# Mutating a minibinder against a bacterial SCP orthologue domain

The target is a bacterial SCP orthologue domain-containing protein from Actinomycetota.

Target sequence: MAPRQNADSAQTRDAVRAVEGWLRDDSRPAPSRTDLAAAVRLTARTLAAEAPGASVEVRIPPFVAVQCIAGPRHTRGTPPNVVEADPRTWLLLATGLLQVPDATTTGALRLSGSRAGEVAAWLPVVRLSDSDHT

Starting binder: RLTRLERKRRYYRRFVDHLAEALPGYARRENGRLVFEDASVSRNGILFVRFLRPLDAARRARVRELAAEFGLVAFFPDDPRIVWFLFKGDQ

The two are predicted to dock like this:
């Protein structure tokens, strides 16, 4: 595994910046698969580093699944605590452009298990510059 | 008539059963059937499987071969128990 410092906040912010225009305006061309995958993986890994644990699993198919949030780990025979989103929805949540209640209301974010909603306390994981706001 | 997602779910069930039989000890027996720890299909038609045990390189290669026999592509994240599968045309 590469050292975590090489996938640190600067790399994550650069990956998010590469897709930020599309996150703010979905009429823009979708990012390349490479740019999308990097943004999704790095933001998910940031969440797992900031909220370490194995109580909740965040799945952003097909790019990444991470475990996060302290507490009892999932045991076989019981439903896991799962957060599932498509890549764009995840990136909107990870950057704060979308809030968990809004995403769950529309069905864009799926929460399964009694603790999956705790992920909201750890979002956003990347802050966008206020100077981009108009 | 079944939707495209419902047809994918039926196909994935056949694949999951085949995968479980082909990898002894990576699924548990419950009620006379082999079941993985988790086998679920995302909203966009991608199959998630969590195996009972971590996959080593030989097992990942076998999983790729089995997926290919079903027209699927396997993606291996950091967690060695997890594989995502999707149809080749959906990449």

All structures and binding outcomes here are computed predictions, not measurements.

## Trial 1: S42P and I82F

Binder S42 grazes target P61 and E84, while I82 grazes target E57 and A65. Do S42P and I82F leave predicted affinity intact?

Result: No, it drops sharply, and the starting design remains the current lead. No reliable binding pose emerges. Proline may distort its strand, or phenylalanine may crowd the interface.

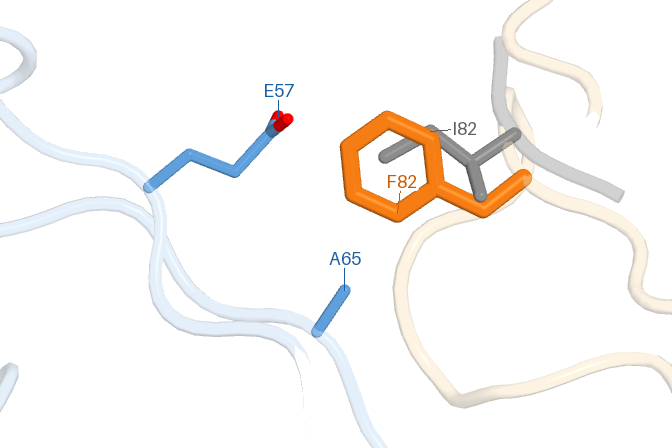
I82F near target E57 and A65, with the old side chain gray, the new one orange and target residues blue. The close-ups each come from a single predicted structure, whose polar contacts are dashed; the text counts only contacts that most of the models share.

## Trial 2: E37V and D78K

Binder E37 has no stable contact, while D78 forms a salt bridge with target R45. If we make E37V and D78K, do we lose affinity?

Result: Yes, predicted affinity falls steeply, and the binder's placement becomes uncertain. Lysine probably turns attraction to target R45 into repulsion, though E37V could contribute.

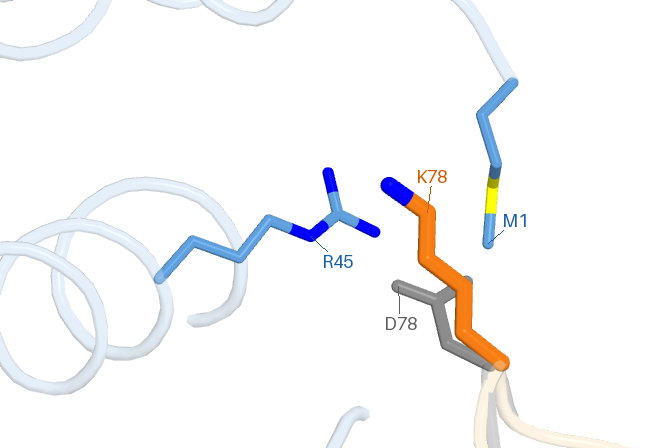
D78K, overlaid on the earlier pose, near target M1 and R45.

## Trial 3: I46Y and L86W

Binder I46 and L86 rest against target P61 and P62, respectively. Is this binder improved by I46Y and L86W?

Result: It appears not; predicted binding worsens, with no dependable pose. Either larger ring may fit poorly against the prolines.

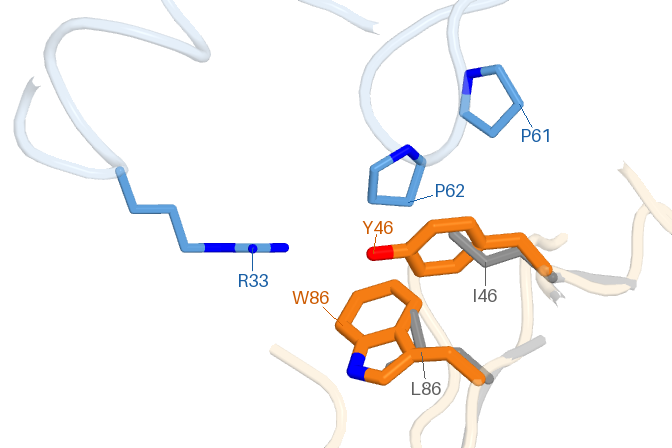
I46Y and L86W near target R33, P61 and P62.

## Trial 4: R43A and F48I

Binder R43 makes backbone hydrogen bonds with target E84 and G107 and touches the like-charged target R110. Binder F48 lies against target R59. Do R43A and F48I preserve affinity?

Result: No, predicted affinity drops greatly, and the complex is unresolved. Losing either arginine's reach or phenylalanine's flat face could be responsible.

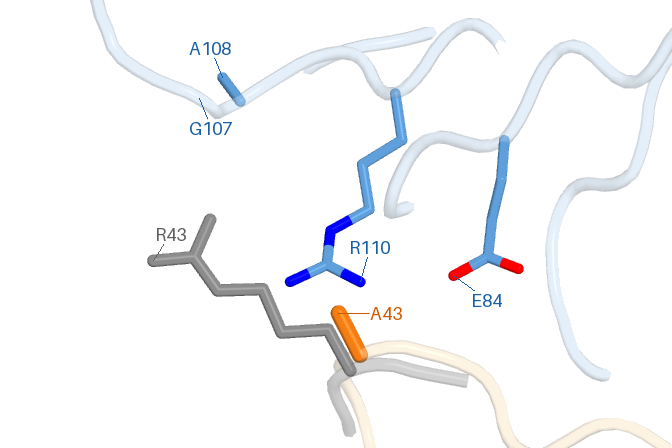
R43A, overlaid on the earlier pose, near target E84, G107 and R110.

## Trial 5: E37H and W84V

Binder E37 lacks a steady partner, whereas W84 covers target R59, P61 and P62. If we make E37H and W84V, do we lose affinity?

Result: Yes, predicted affinity falls sharply, leaving no trustworthy pose. Valine may be too small to cover this patch, although its effect is not isolated.

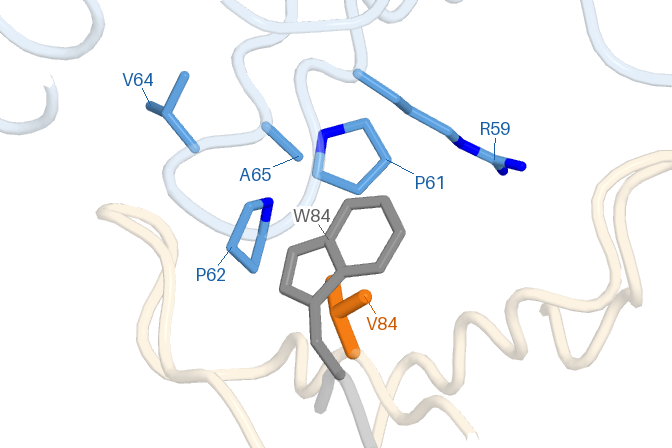
W84V near target R59, P61 and P62.

## Trial 6: S42Y and F48E

Binder S42 brushes target P61 and E84, and F48 leans on target R59. Is this binder improved by S42Y and F48E?

Result: It appears not; modelled binding weakens and the pose is uncertain. Glutamate could pair with arginine, but may not replace the ring's packing. Tyrosine could also crowd its neighbours.

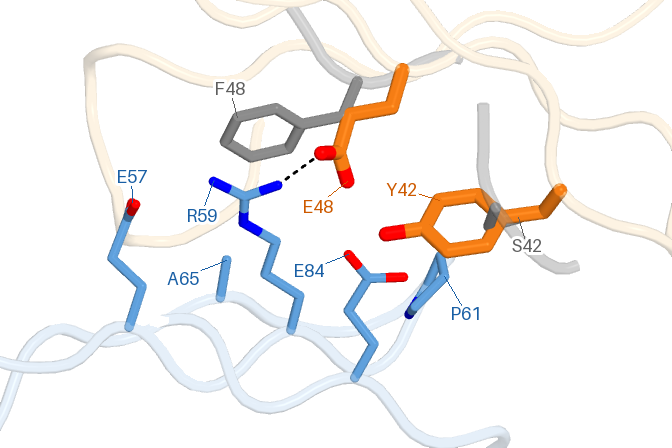
S42Y and F48E near target R59, P61 and E84.

## Trial 7: I46V and F48I

From the same strand, binder I46 meets target P61 and F48 meets target R59. Do I46V and F48I leave affinity intact?

Result: No, predicted affinity plunges, with no convincing pose. Both replacements are hydrophobic, which suggests that size and shape matter here too.

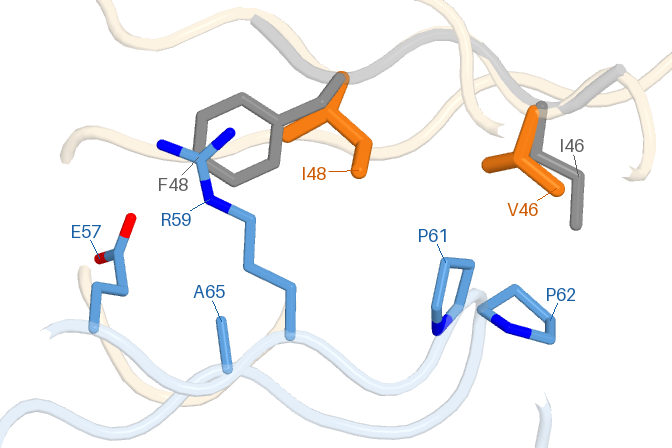
I46V and F48I, overlaid on the earlier pose, near target R59, P61 and P62.

## Trial 8: R43Y and R50Y

Binder R43 hydrogen-bonds with target E84 and G107, while R50 forms a salt bridge with target E57 near target R59. If we make R43Y and R50Y, do we lose affinity?

Result: Yes, the predicted loss is large, and the binder cannot be placed reliably. Neutral tyrosine cannot keep the salt bridge, and may also disturb the loop at binder position 43.

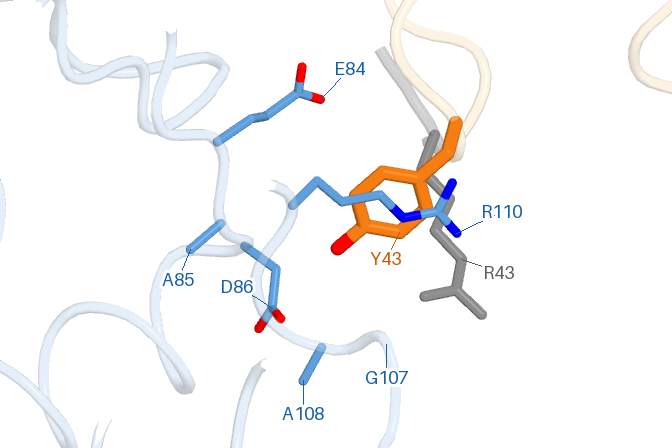
R43Y near target E84, G107 and R110.

## Trial 9: F15Y and A22R

F15 and A22 sit in the binder's first helix, without stable target contacts. Is this binder improved by F15Y and A22R?

Result: It appears so; predicted binding strengthens, and this variant becomes the current lead. Neither new residue steadily touches the target, so contacts do not explain the gain.

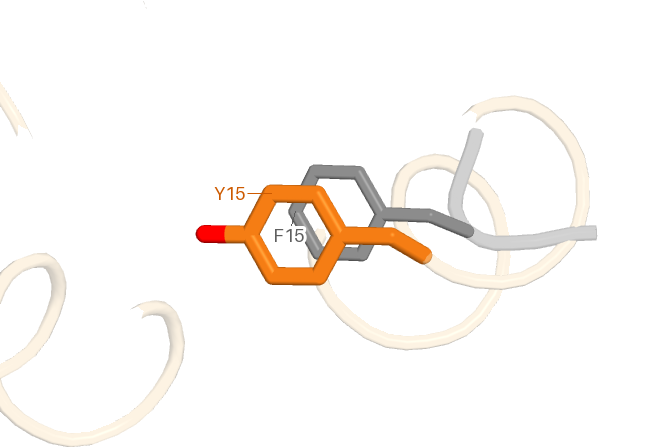
F15Y, with no target residue close enough to draw.

## Trial 10: W84F

Binder W84 extends from a strand onto target R59, P61 and P62. Does W84F leave affinity unchanged?

Result: No, predicted affinity actually increases, and W84F joins the current lead. F84 keeps the proline contacts and trades target R59 for V64. The smaller ring probably suits this nonpolar patch while still being broad enough to cover it.

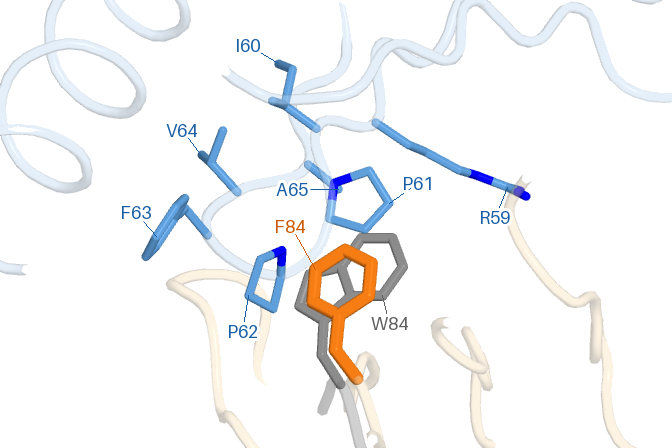
W84F near target R59, P61, P62 and V64.

## Trial 11: D38S and I46M

Binder D38 forms a salt bridge with target R59, and I46 now touches target P61 and P62. If we make D38S and I46M, do we lose affinity?

Result: Yes, predicted affinity falls heavily, without a credible pose. The missing charge is a plausible cause, as is exchanging branched isoleucine for flexible methionine.

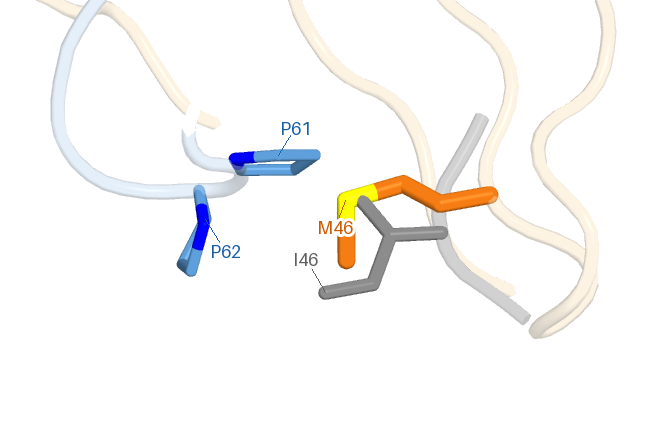
I46M near target P61 and P62.

## Trial 12: D78L

D78, in a binder loop, pairs with the oppositely charged target R45. Is this binder improved by D78L?

Result: It appears not; predicted binding is far worse. Leucine still touches target R45 but cannot form a salt bridge. This lone mutation suggests that the negative charge matters, consistent with trial 2.

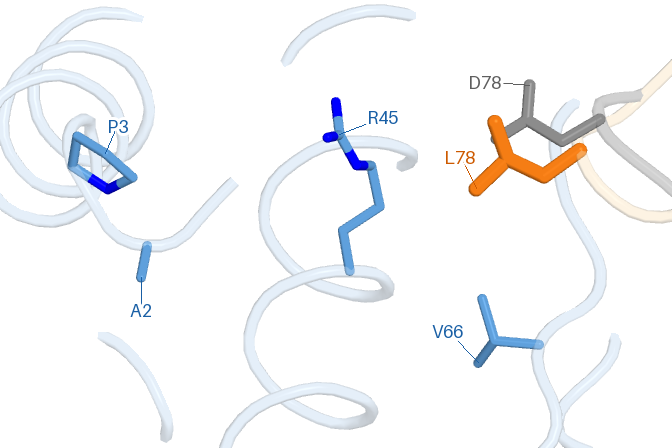
D78L near target R45 and V66.

## Trial 13: F48Y

Binder F48 rests on target R59. Does F48Y leave affinity intact?

Result: Yes, predicted affinity is about the same, and the current lead keeps F48. Tyrosine retains the contact with target R59, and touches and hydrogen-bonds to target E57. Binder R43 loses its backbone bond to target E84, perhaps offsetting that gain.

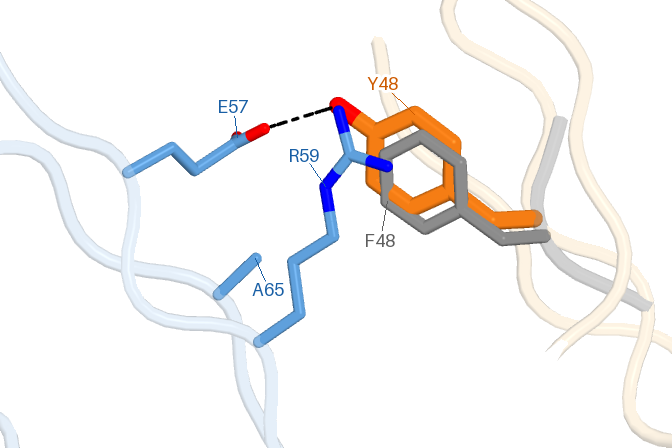
F48Y near target E57, R59 and A65.

## Trial 14: N44H and I46V

Binder N44 skims target D86, while I46 sits against target P61 and P62. If we make N44H and I46V, do we lose affinity?

Result: Yes, predicted affinity falls. H44 remains peripheral, V46 loses target P62, and binder D38 now lies near the like-charged target E57. Reduced packing and added repulsion may both contribute.

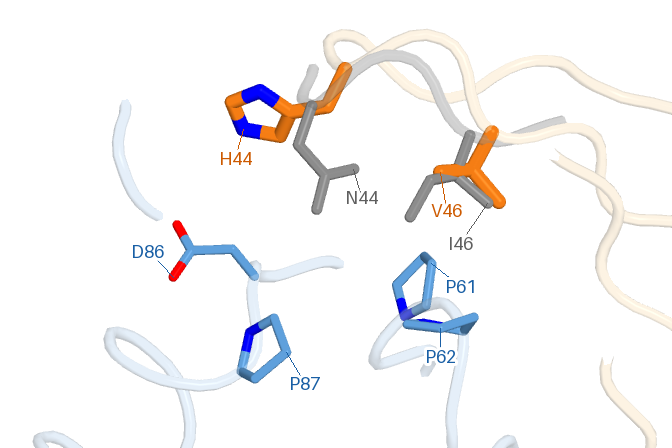
N44H and I46V near target P61, P62 and D86.

## Trial 15: N44A and F84W

Binder N44 lightly touches target D86, and F84 covers target P61, P62 and V64. Is this binder improved by N44A and F84W?

Result: It appears not; computed binding worsens. A44 has no steady contact, and W84 trades target V64 for R59. Binder R43 loses its bond to target E84, and I46 loses target P62. This fits trial 10's preference for phenylalanine, though N44A may share responsibility.

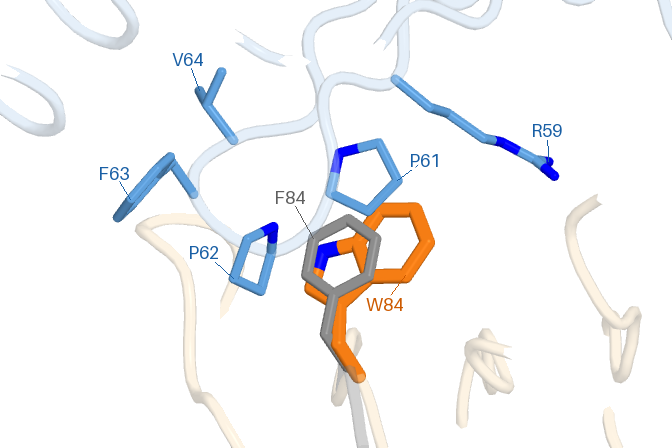
F84W near target R59, P61, P62 and V64.

## Trial 16: E37W and L52F

Neither binder E37, on a strand, nor L52, in a loop, steadily contacts the target. Do E37W and L52F leave affinity unchanged?

Result: No, predicted affinity actually increases, and both enter the current lead. The new rings lie against target R76, which also makes backbone hydrogen bonds with binder F36 and W37 and is no longer near the like-charged binder R28. Aromatic faces suit arginine's flat, charged group, a likely reason, although neither mutation is tested alone.

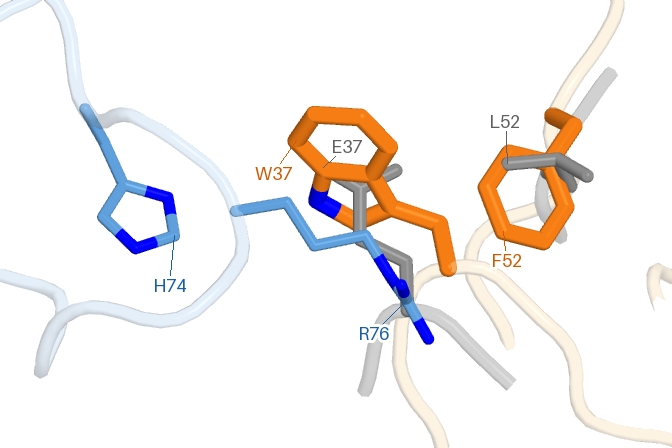
E37W and L52F near target H74 and R76.

## Trial 17: R50M and F52Y

Binder R50 forms a salt bridge with target E57, and F52 presses against target R76. If we make R50M and F52Y, do we lose affinity?

Result: Yes, predicted affinity falls sharply. M50 hardly reaches target E57, Y52 hydrogen-bonds to target R76 instead of packing against it, and binder P77 loses target V64. The broken salt bridge is a likely but unisolated cause, as in trial 8.

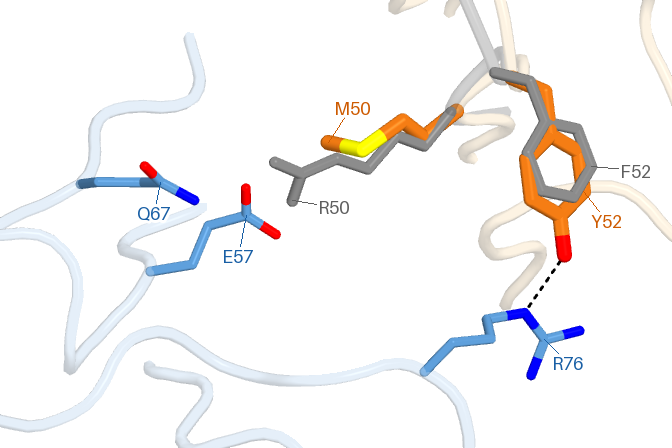
R50M and F52Y near target E57, Q67 and R76.

## Trial 18: E30I and F48W

In the current lead, binder E30 forms a salt bridge with target R76, and F48 contacts target R59. Do E30I and F48W leave affinity intact?

Result: No, predicted affinity drops steeply, with no reliable pose. Isoleucine removes a charge partner, and tryptophan may be too bulky where phenylalanine and tyrosine fit.

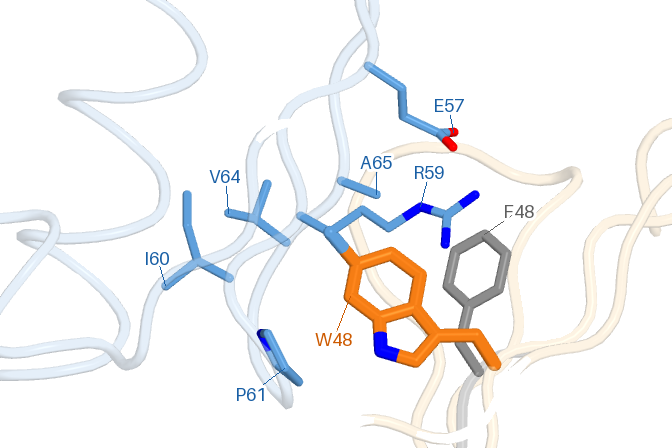
F48W near target E57, R59 and P61.

## What the predictions favor

The best design carries F15Y, A22R, E37W, L52F and W84F. It has a confidently modelled interface and is predicted to bind far better than the start.

Final binder: RLTRLERKRRYYRRYVDHLAERLPGYARRENGRLVFWDASVSRNGILFVRFFRPLDAARRARVRELAAEFGLVAFFPDDPRIVFFLFKGDQ

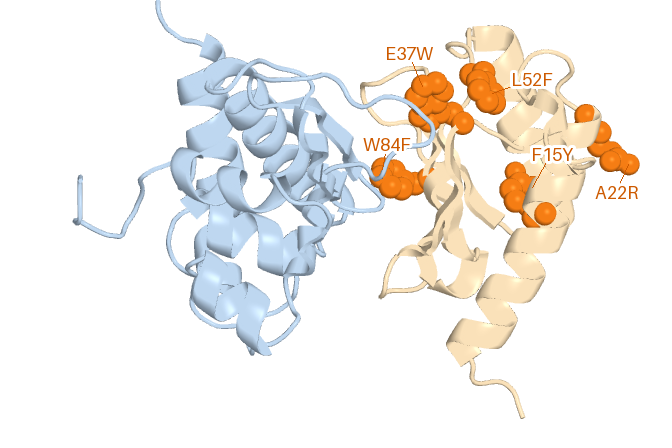
The final complex, with the target pale blue, the binder pale orange and mutated side chains as orange spheres.

The predictions favor complementary charges: binder E30, D38 and D78 against target R76, R59 and R45, respectively, and binder R50 against target E57. Only D78 is tested alone. Binder R43 adds backbone hydrogen bonds with target E84 and G107.

They also favor closely fitted packing. Target P61 and P62 take binder I46 and F84, with binder F75 and P77 touching target P62 and V64 alongside. Target R59 accepts phenylalanine or tyrosine at binder position 48, and target R76 suits the aromatic pair at binder positions 37 and 52.

The predictions argue against removing the salt bridges or restoring tryptophan at binder position 84. More tentatively, since the evidence comes from paired mutations, they discourage replacing binder R43 or I46, losing the ring at 48 or 84, and putting tryptophan at 48.